# Designing a minibinder against a phage DNA packaging-like protein

The target was a phage DNA packaging-like protein from Pseudomonadota.

Target sequence: MAALLTLDEAKLHCRIDHDDEDSLLGAMIDAAAASVGDFINAPAPLDDTAPAPVKAAALLLVGDLYANREALVERPLSKNPTFERLLNPYRVYA

Starting binder: SMFLIRKLRRLIDRAKGYVEGYLDPKYKEMLMYVVNFLYRELDEAKKIKDPAEKREELMHLINFAKIALRVARNGREAMIAKANN

A model of the two together, with the target as the first chain:
Amino acid sequence: MAALLTLDEAKLHCRIDHDDEDSLLGAMIDAAAASVGDFINAPAPLDDTAPAPVKAAALLLVGDLYANREALVERPLSKNPTFERLLNPYRVYA
Amino acid sequence: SMFLIRKLRRLIDRAKGYVEGYLDPKYKEMLMYVVNFLYRELDEAKKIKDPAEKREELMHLINFAKIALRVARNGREAMIAKANN
Repeated sequence: MAALLTLDEAKLHCRIDHDDEDSLLGAMIDAAAASVGDFINAPAPLDDTAPAPVKAAALLLVGDLYANREALVERPLSKNPTFERLLNPYRVYA
Repeated sequence: SMFLIRKLRRLIDRAKGYVEGYLDPKYKEMLMYVVNFLYRELDEAKKIKDPAEKREELMHLINFAKIALRVARNGREAMIAKANN
């Protein structure tokens, strides 16, 4: 199974050019995929067959988590209603 | 409200500029979807009648747009750096 978002893709969009934080970034990727999957009520773990906007949501969420890794934030992306509206078309019902 | 609308539009325009410069067409297409989504959300926010509700929605959109802009900028710069090596 190919992952929804790979370590290399996350590093590209976070401008990471080293391996020192691979374990942390992997955990962020896993958390983002789980969070997006939960939002849309995915019947199985998300993988590389997911629609591009679902992949984009996960990428934005990783970018936000990484940017905030050393600071408290009042308005994380995960609590932003705009983020939910990006994902709404992909929600699974019943 | 006019100030927030201008600020939001500027953020989306800047993100669009970075995504249009993407060298990898898969990432360009993916992030252009987000850019176009934000323009649609801006248009819907402009229709909100209640001033307090409109302000709150625009603030959520601005926060989202800042995140999208950062991701778009980082991706473009990283792709350019790789292409120059």

All structures and binding effects here were computed, not measured, and may be mistaken.

## Helices 2 and 3 against the target

The first variant was K47A+H60N. Binder K47 had no steady contact, while H60 lay against target P81 and made a backbone hydrogen bond to target N80. Predicted binding was on par with the starting design, which remained the current lead. N60 kept both interactions, suggesting that neither needed the histidine ring.

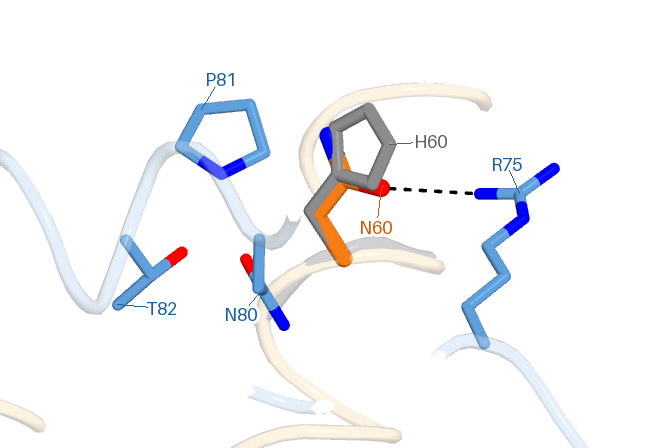
H60N beside target N80 and P81, with the old side chain gray, the new one orange and target residues blue. These views use one predicted model apiece and draw its polar contacts as dashes; the text goes by what most predictions agree on, which may be fewer bonds.

In M30D+R70H, the methionine had rested on target A52, K55 and A56, and the arginine had paired with target D64 and touched A67. The complex was predicted to form far less readily, and no reliable pose emerged. Burying a carboxylate and losing a salt bridge were both plausible costs.

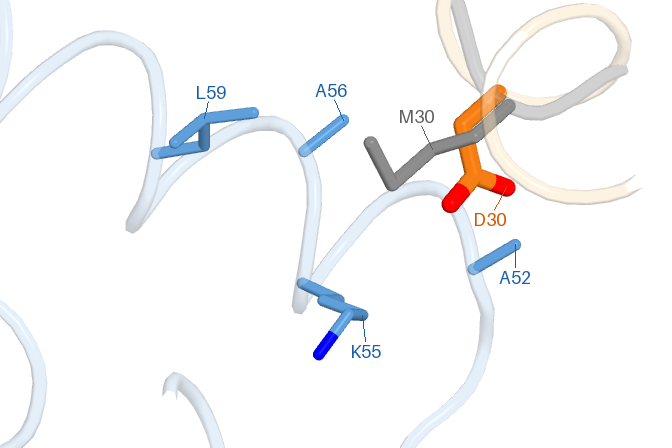
M30D laid onto the earlier pose, near target A52, K55 and A56.

N63Y+E77F replaced an asparagine hydrogen-bonded to the backbone of target R75 and a glutamate lying against target R15. Modelled binding came out about equal to the current lead. Y63 kept that bond, added one to target D64 and touched target L77, while F77 stayed on R15. Contacts lost elsewhere, with target L12 and A67, may have offset the gains.

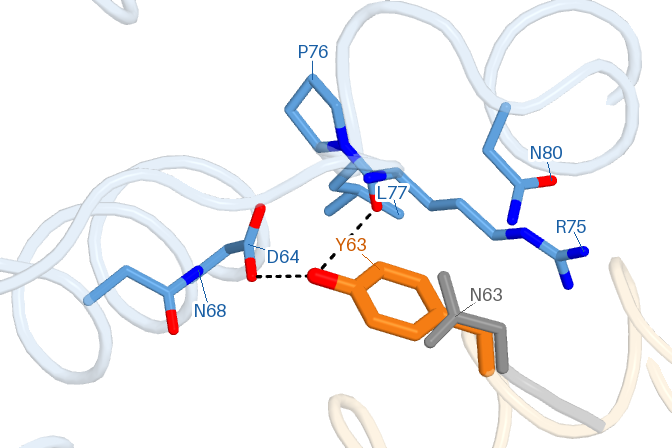
N63Y beside target D64, R75 and L77.

F37N+R70D changed the ring that covered target T82, R85 and L86, along with the arginine paired with target D64. Predicted binding was far worse than the current lead's, and the binder could not be placed confidently. Asparagine probably left a hydrophobic patch uncovered, and aspartate may have repelled D64.

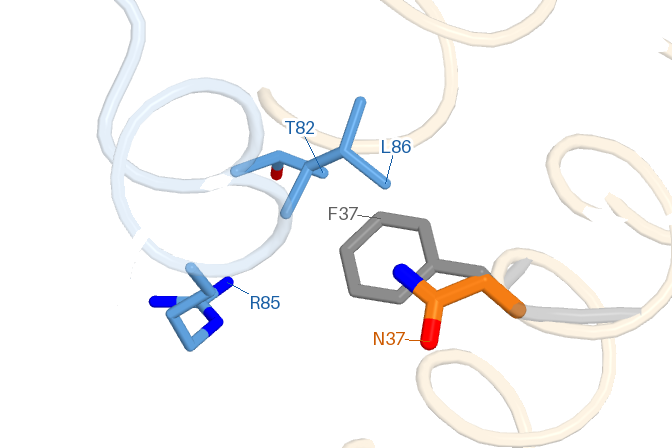
F37N laid onto the earlier pose, near target T82, R85 and L86.

## Along helix 3

V71N+A78Y altered a valine nestled against target H13, L59 and L60 and an alanine touching target L12. The complex was expected to form far less readily. No dependable pose showed why, but an amide among leucines or a bulky ring in an alanine's space could each have been responsible.

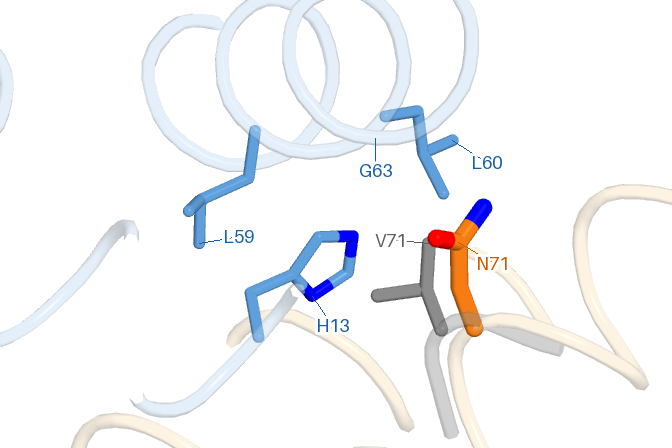
V71N beside target H13, L59 and L60.

A78G+I80K trimmed that same alanine beside target L12 and replaced an isoleucine with no lasting contact. Computed binding came out about equal to the current lead, and neither mutation was kept. G78 only grazed target L12 and R15, and K80 found no partner, so the alanine's methyl group seemed dispensable.

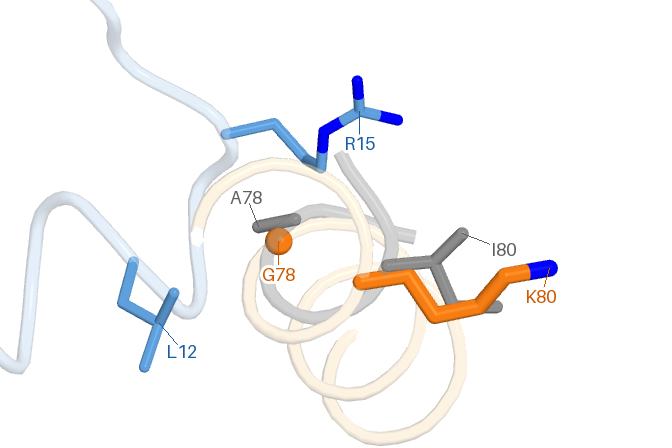
A78G+I80K, shown with target L12 and R15.

K66E+A78G again removed the methyl against target L12, and reversed the charge of a lysine with no steady contact. Predicted binding was far better, and this variant became the current lead. E66 had no steady partner either, and G78 again made only glancing contact. Elsewhere, binder N63 gained a hydrogen bond to target N80, and binder I67 reached target L60 as binder V34 left it.

Comparison with the previous variant pointed toward K66E, although it was never tried alone. A longer-range electrostatic effect was possible, but the contacts did not explain so large a gain.

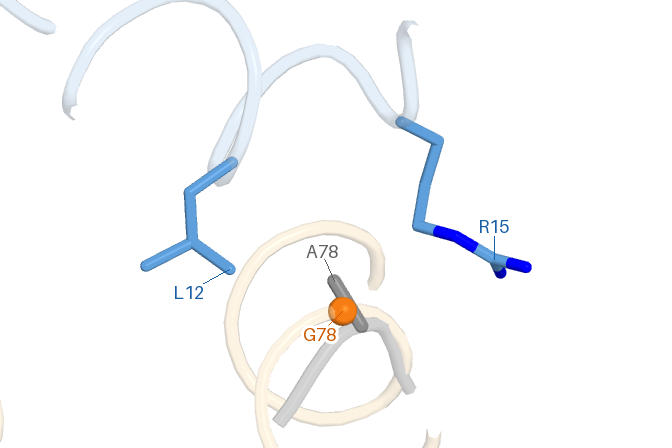
A78G beside target L12 and R15.

N63R+I67V changed the asparagine now bonded to target N80 and the isoleucine against target L60, D64 and L77. The complex was predicted to form less readily than with the current lead. V67 kept the same neighbours, while R63 lost the bond and sat near target R75. Charge repulsion was a likely cost, perhaps alongside looser packing by valine.

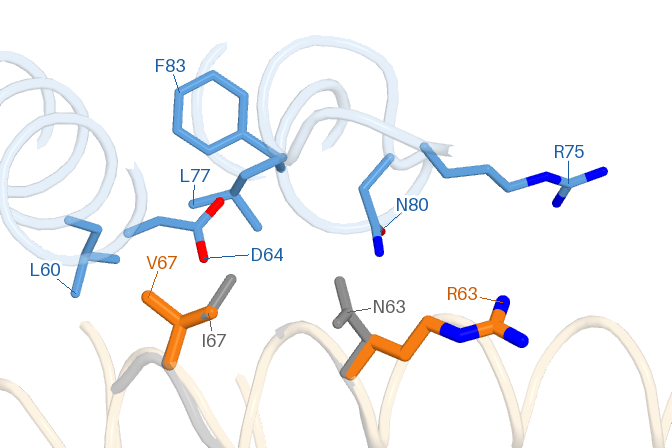
N63R+I67V among target L60, D64, R75, L77 and N80.

R70I+E77D came next. In the current lead, R70 touched only target A67, and E77 formed a salt bridge with target R15. Modelled binding came out weaker. D77 preserved the bridge, whereas I70 had no steady contact, which suggested that the arginine's reach mattered without clearing the shorter acid of blame.

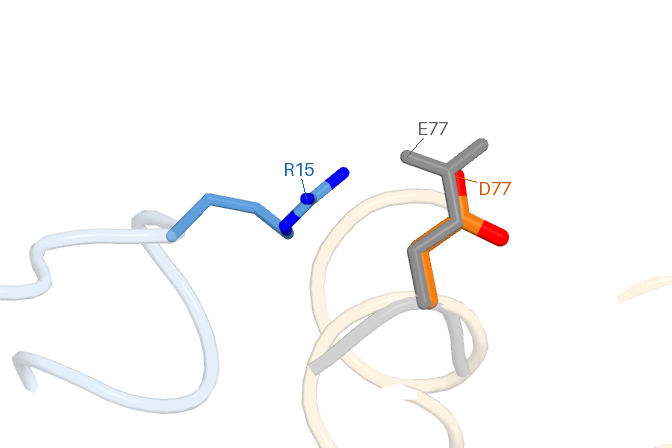
E77D beside target R15.

## The hydrophobic face of helix 2 and its neighbours

F37L+L61F exchanged the ring over target T82, R85 and L86 and the leucine touching target T82. Predicted binding was far worse than the current lead's. L37 no longer reached T82, F61 met target T82 and R85, and binder Y33 shifted from target L86 to A52. A ring at position 61 apparently could not stand in for one at 37.

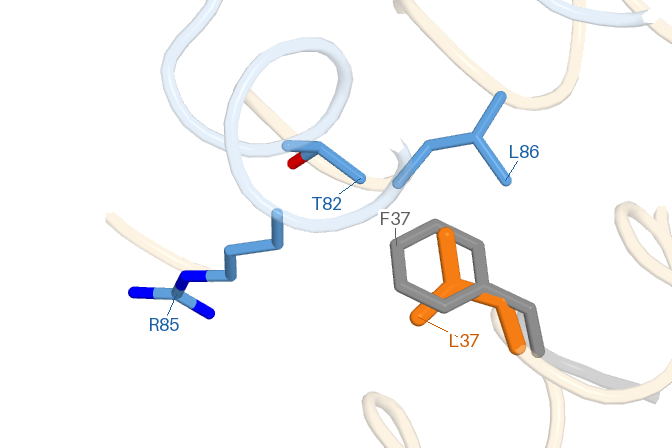
F37L beside target T82, R85 and L86.

F37W+A68L enlarged both that ring and an alanine that scarcely reached target L60. The complex was expected to form about as readily, so the current lead stood. W37 held all three of the ring's partners and L68 settled against target L60, though other binder contacts with target L77, R85 and L86 dropped away. The site seemed to tolerate a larger aromatic.

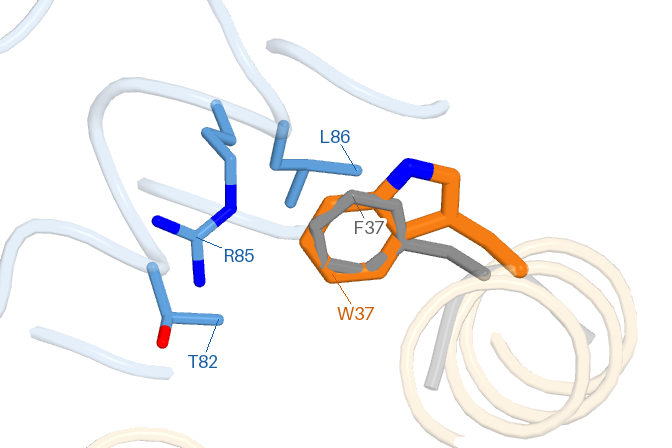
F37W beside target T82, R85 and L86.

L31K+A68M replaced residues that only brushed target H13 and L60, respectively. Computed binding came out weaker than for the current lead. K31 hydrogen-bonded to H13, M68 contacted L60, and binder R70 regained its bridge to target D64. However, binder V71 lost target H13 and L59, so the longer side chains may have disturbed more valuable packing.

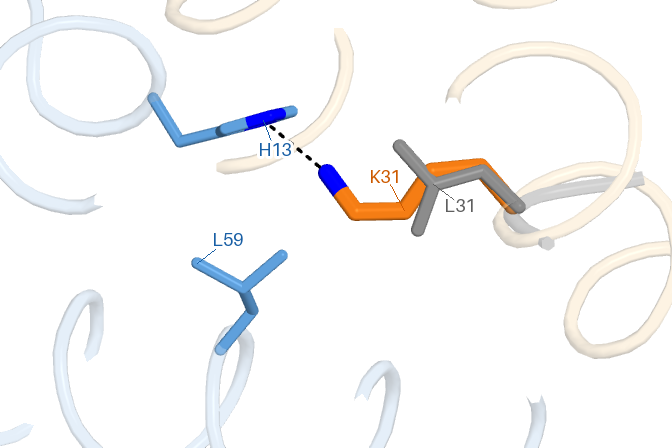
L31K beside target H13 and L59.

M30L+I67V altered the methionine on target A52, K55 and A56 and the isoleucine on target L60, D64 and L77. Predicted binding was worse than the current lead's. Both replacements kept their partners, but binder N63 lost its bond to target N80. The contacts explained little else, though shorter side chains may have fitted less snugly.

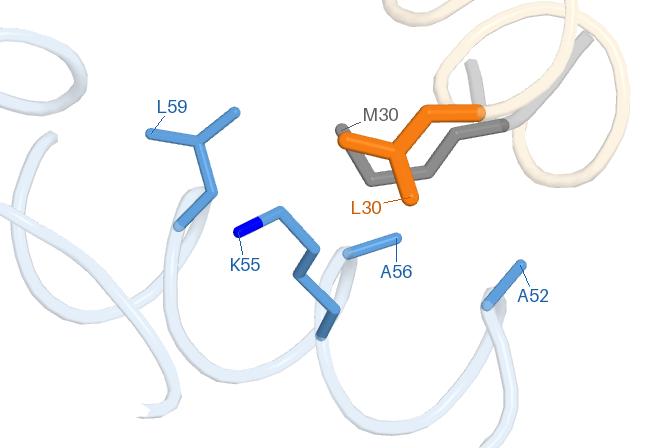
M30L beside target A52, K55 and A56.

## Helix 3 and the edges of the interface

M30F+N74Y changed the same methionine and an asparagine that hydrogen-bonded to the backbone of target H13 while lying along target H13, C14 and R15. The complex was predicted to form far less readily. Y74 kept those neighbours without the bond, F30 lost target A56, and binder R73 came close to target R15. Either ring may have been too bulky for its site.

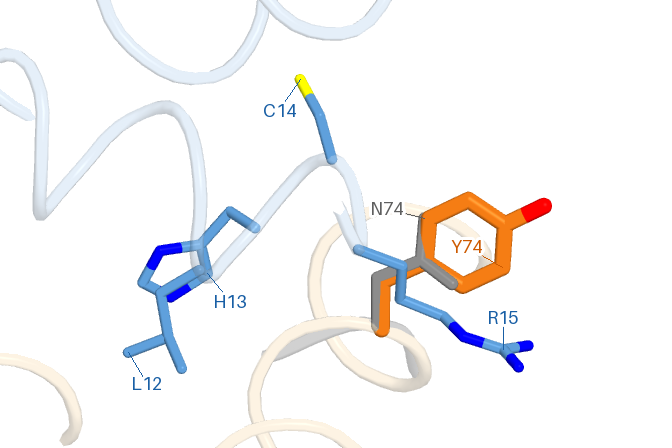
N74Y beside target H13, C14 and R15.

In I67N+M79V, the isoleucine had touched target L60, D64 and L77, and the methionine target L12. Modelled binding came out weaker than for the current lead. V79 still met L12, although binder Y27 no longer did, and N67 lost target L60. As with the valine variants, the result was consistent with position 67 needing isoleucine's hydrophobic bulk.

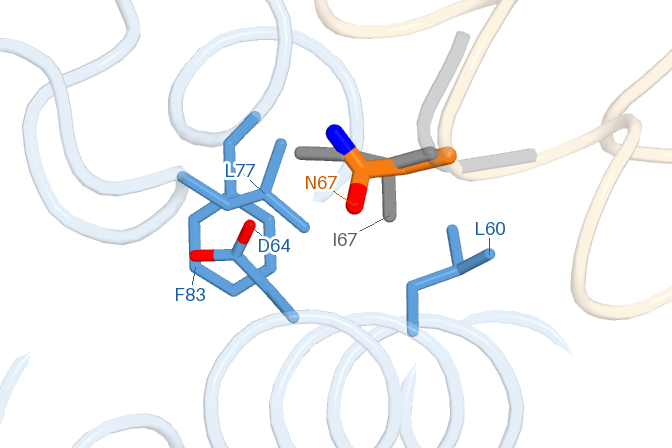
I67N beside target L60, D64 and L77.

H60V+M79E replaced the histidine at target N80 and P81 and the methionine on target L12. Predicted binding was better, making this variant the current lead. Both new residues kept the old contacts, including the backbone hydrogen bond. Binder Y22 gained packing and a hydrogen bond with target H13, and binder V34 returned to target L60, while some packing on target L77 and R85 was lost. A subtle reseating or the added negative charge may have helped, but neither mutation could be credited alone.

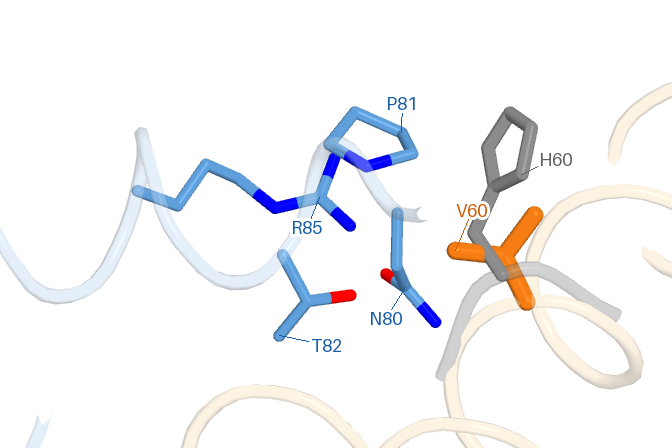
H60V beside target N80 and P81.

## What the target wants from a binder

The best design overall carried H60V+K66E+A78G+M79E. It had a confidently modelled interface and was predicted to bind far better than the start.

Final binder: SMFLIRKLRRLIDRAKGYVEGYLDPKYKEMLMYVVNFLYRELDEAKKIKDPAEKREELMVLINFAEIALRVARNGREGEIAKANN

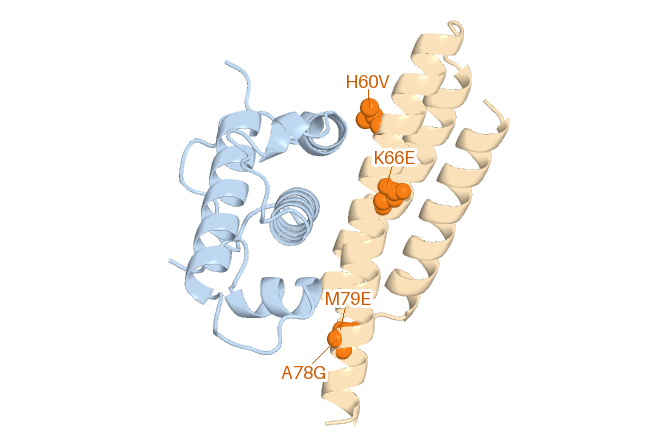
The final complex, with the target pale blue, the binder pale orange and side chains that differ from the start as orange spheres.

The predictions favored a hydrophobic core spread over two binder helices: methionine at 30 against target A52, K55 and A56, an aromatic at 37 over target T82, R85 and L86, and isoleucine at 67 and valine at 71 around target L60. Binder Y33 and F64 also lined this core but were never varied.

Around it, the models favored asparagines at 63 and 74, bonding to target N80 and the H13 backbone, although tyrosine was tolerated at 63. They also favored arginine at 70 near target D64 and A67. Binder K26 paired with target E9, binder E41 and E57 with target R85, and binder E77 with target R15. Position 60 accepted several side chains, glycine sufficed at 78, and both improvements introduced a glutamate, at 66 or 79, outside the core.

Because mutations came in pairs, each preference remained an inference. With that caveat, the predictions argued against polar or shorter residues in the core, a positive charge beside target R75, and bulky rings at binder positions 30, 74 and 78.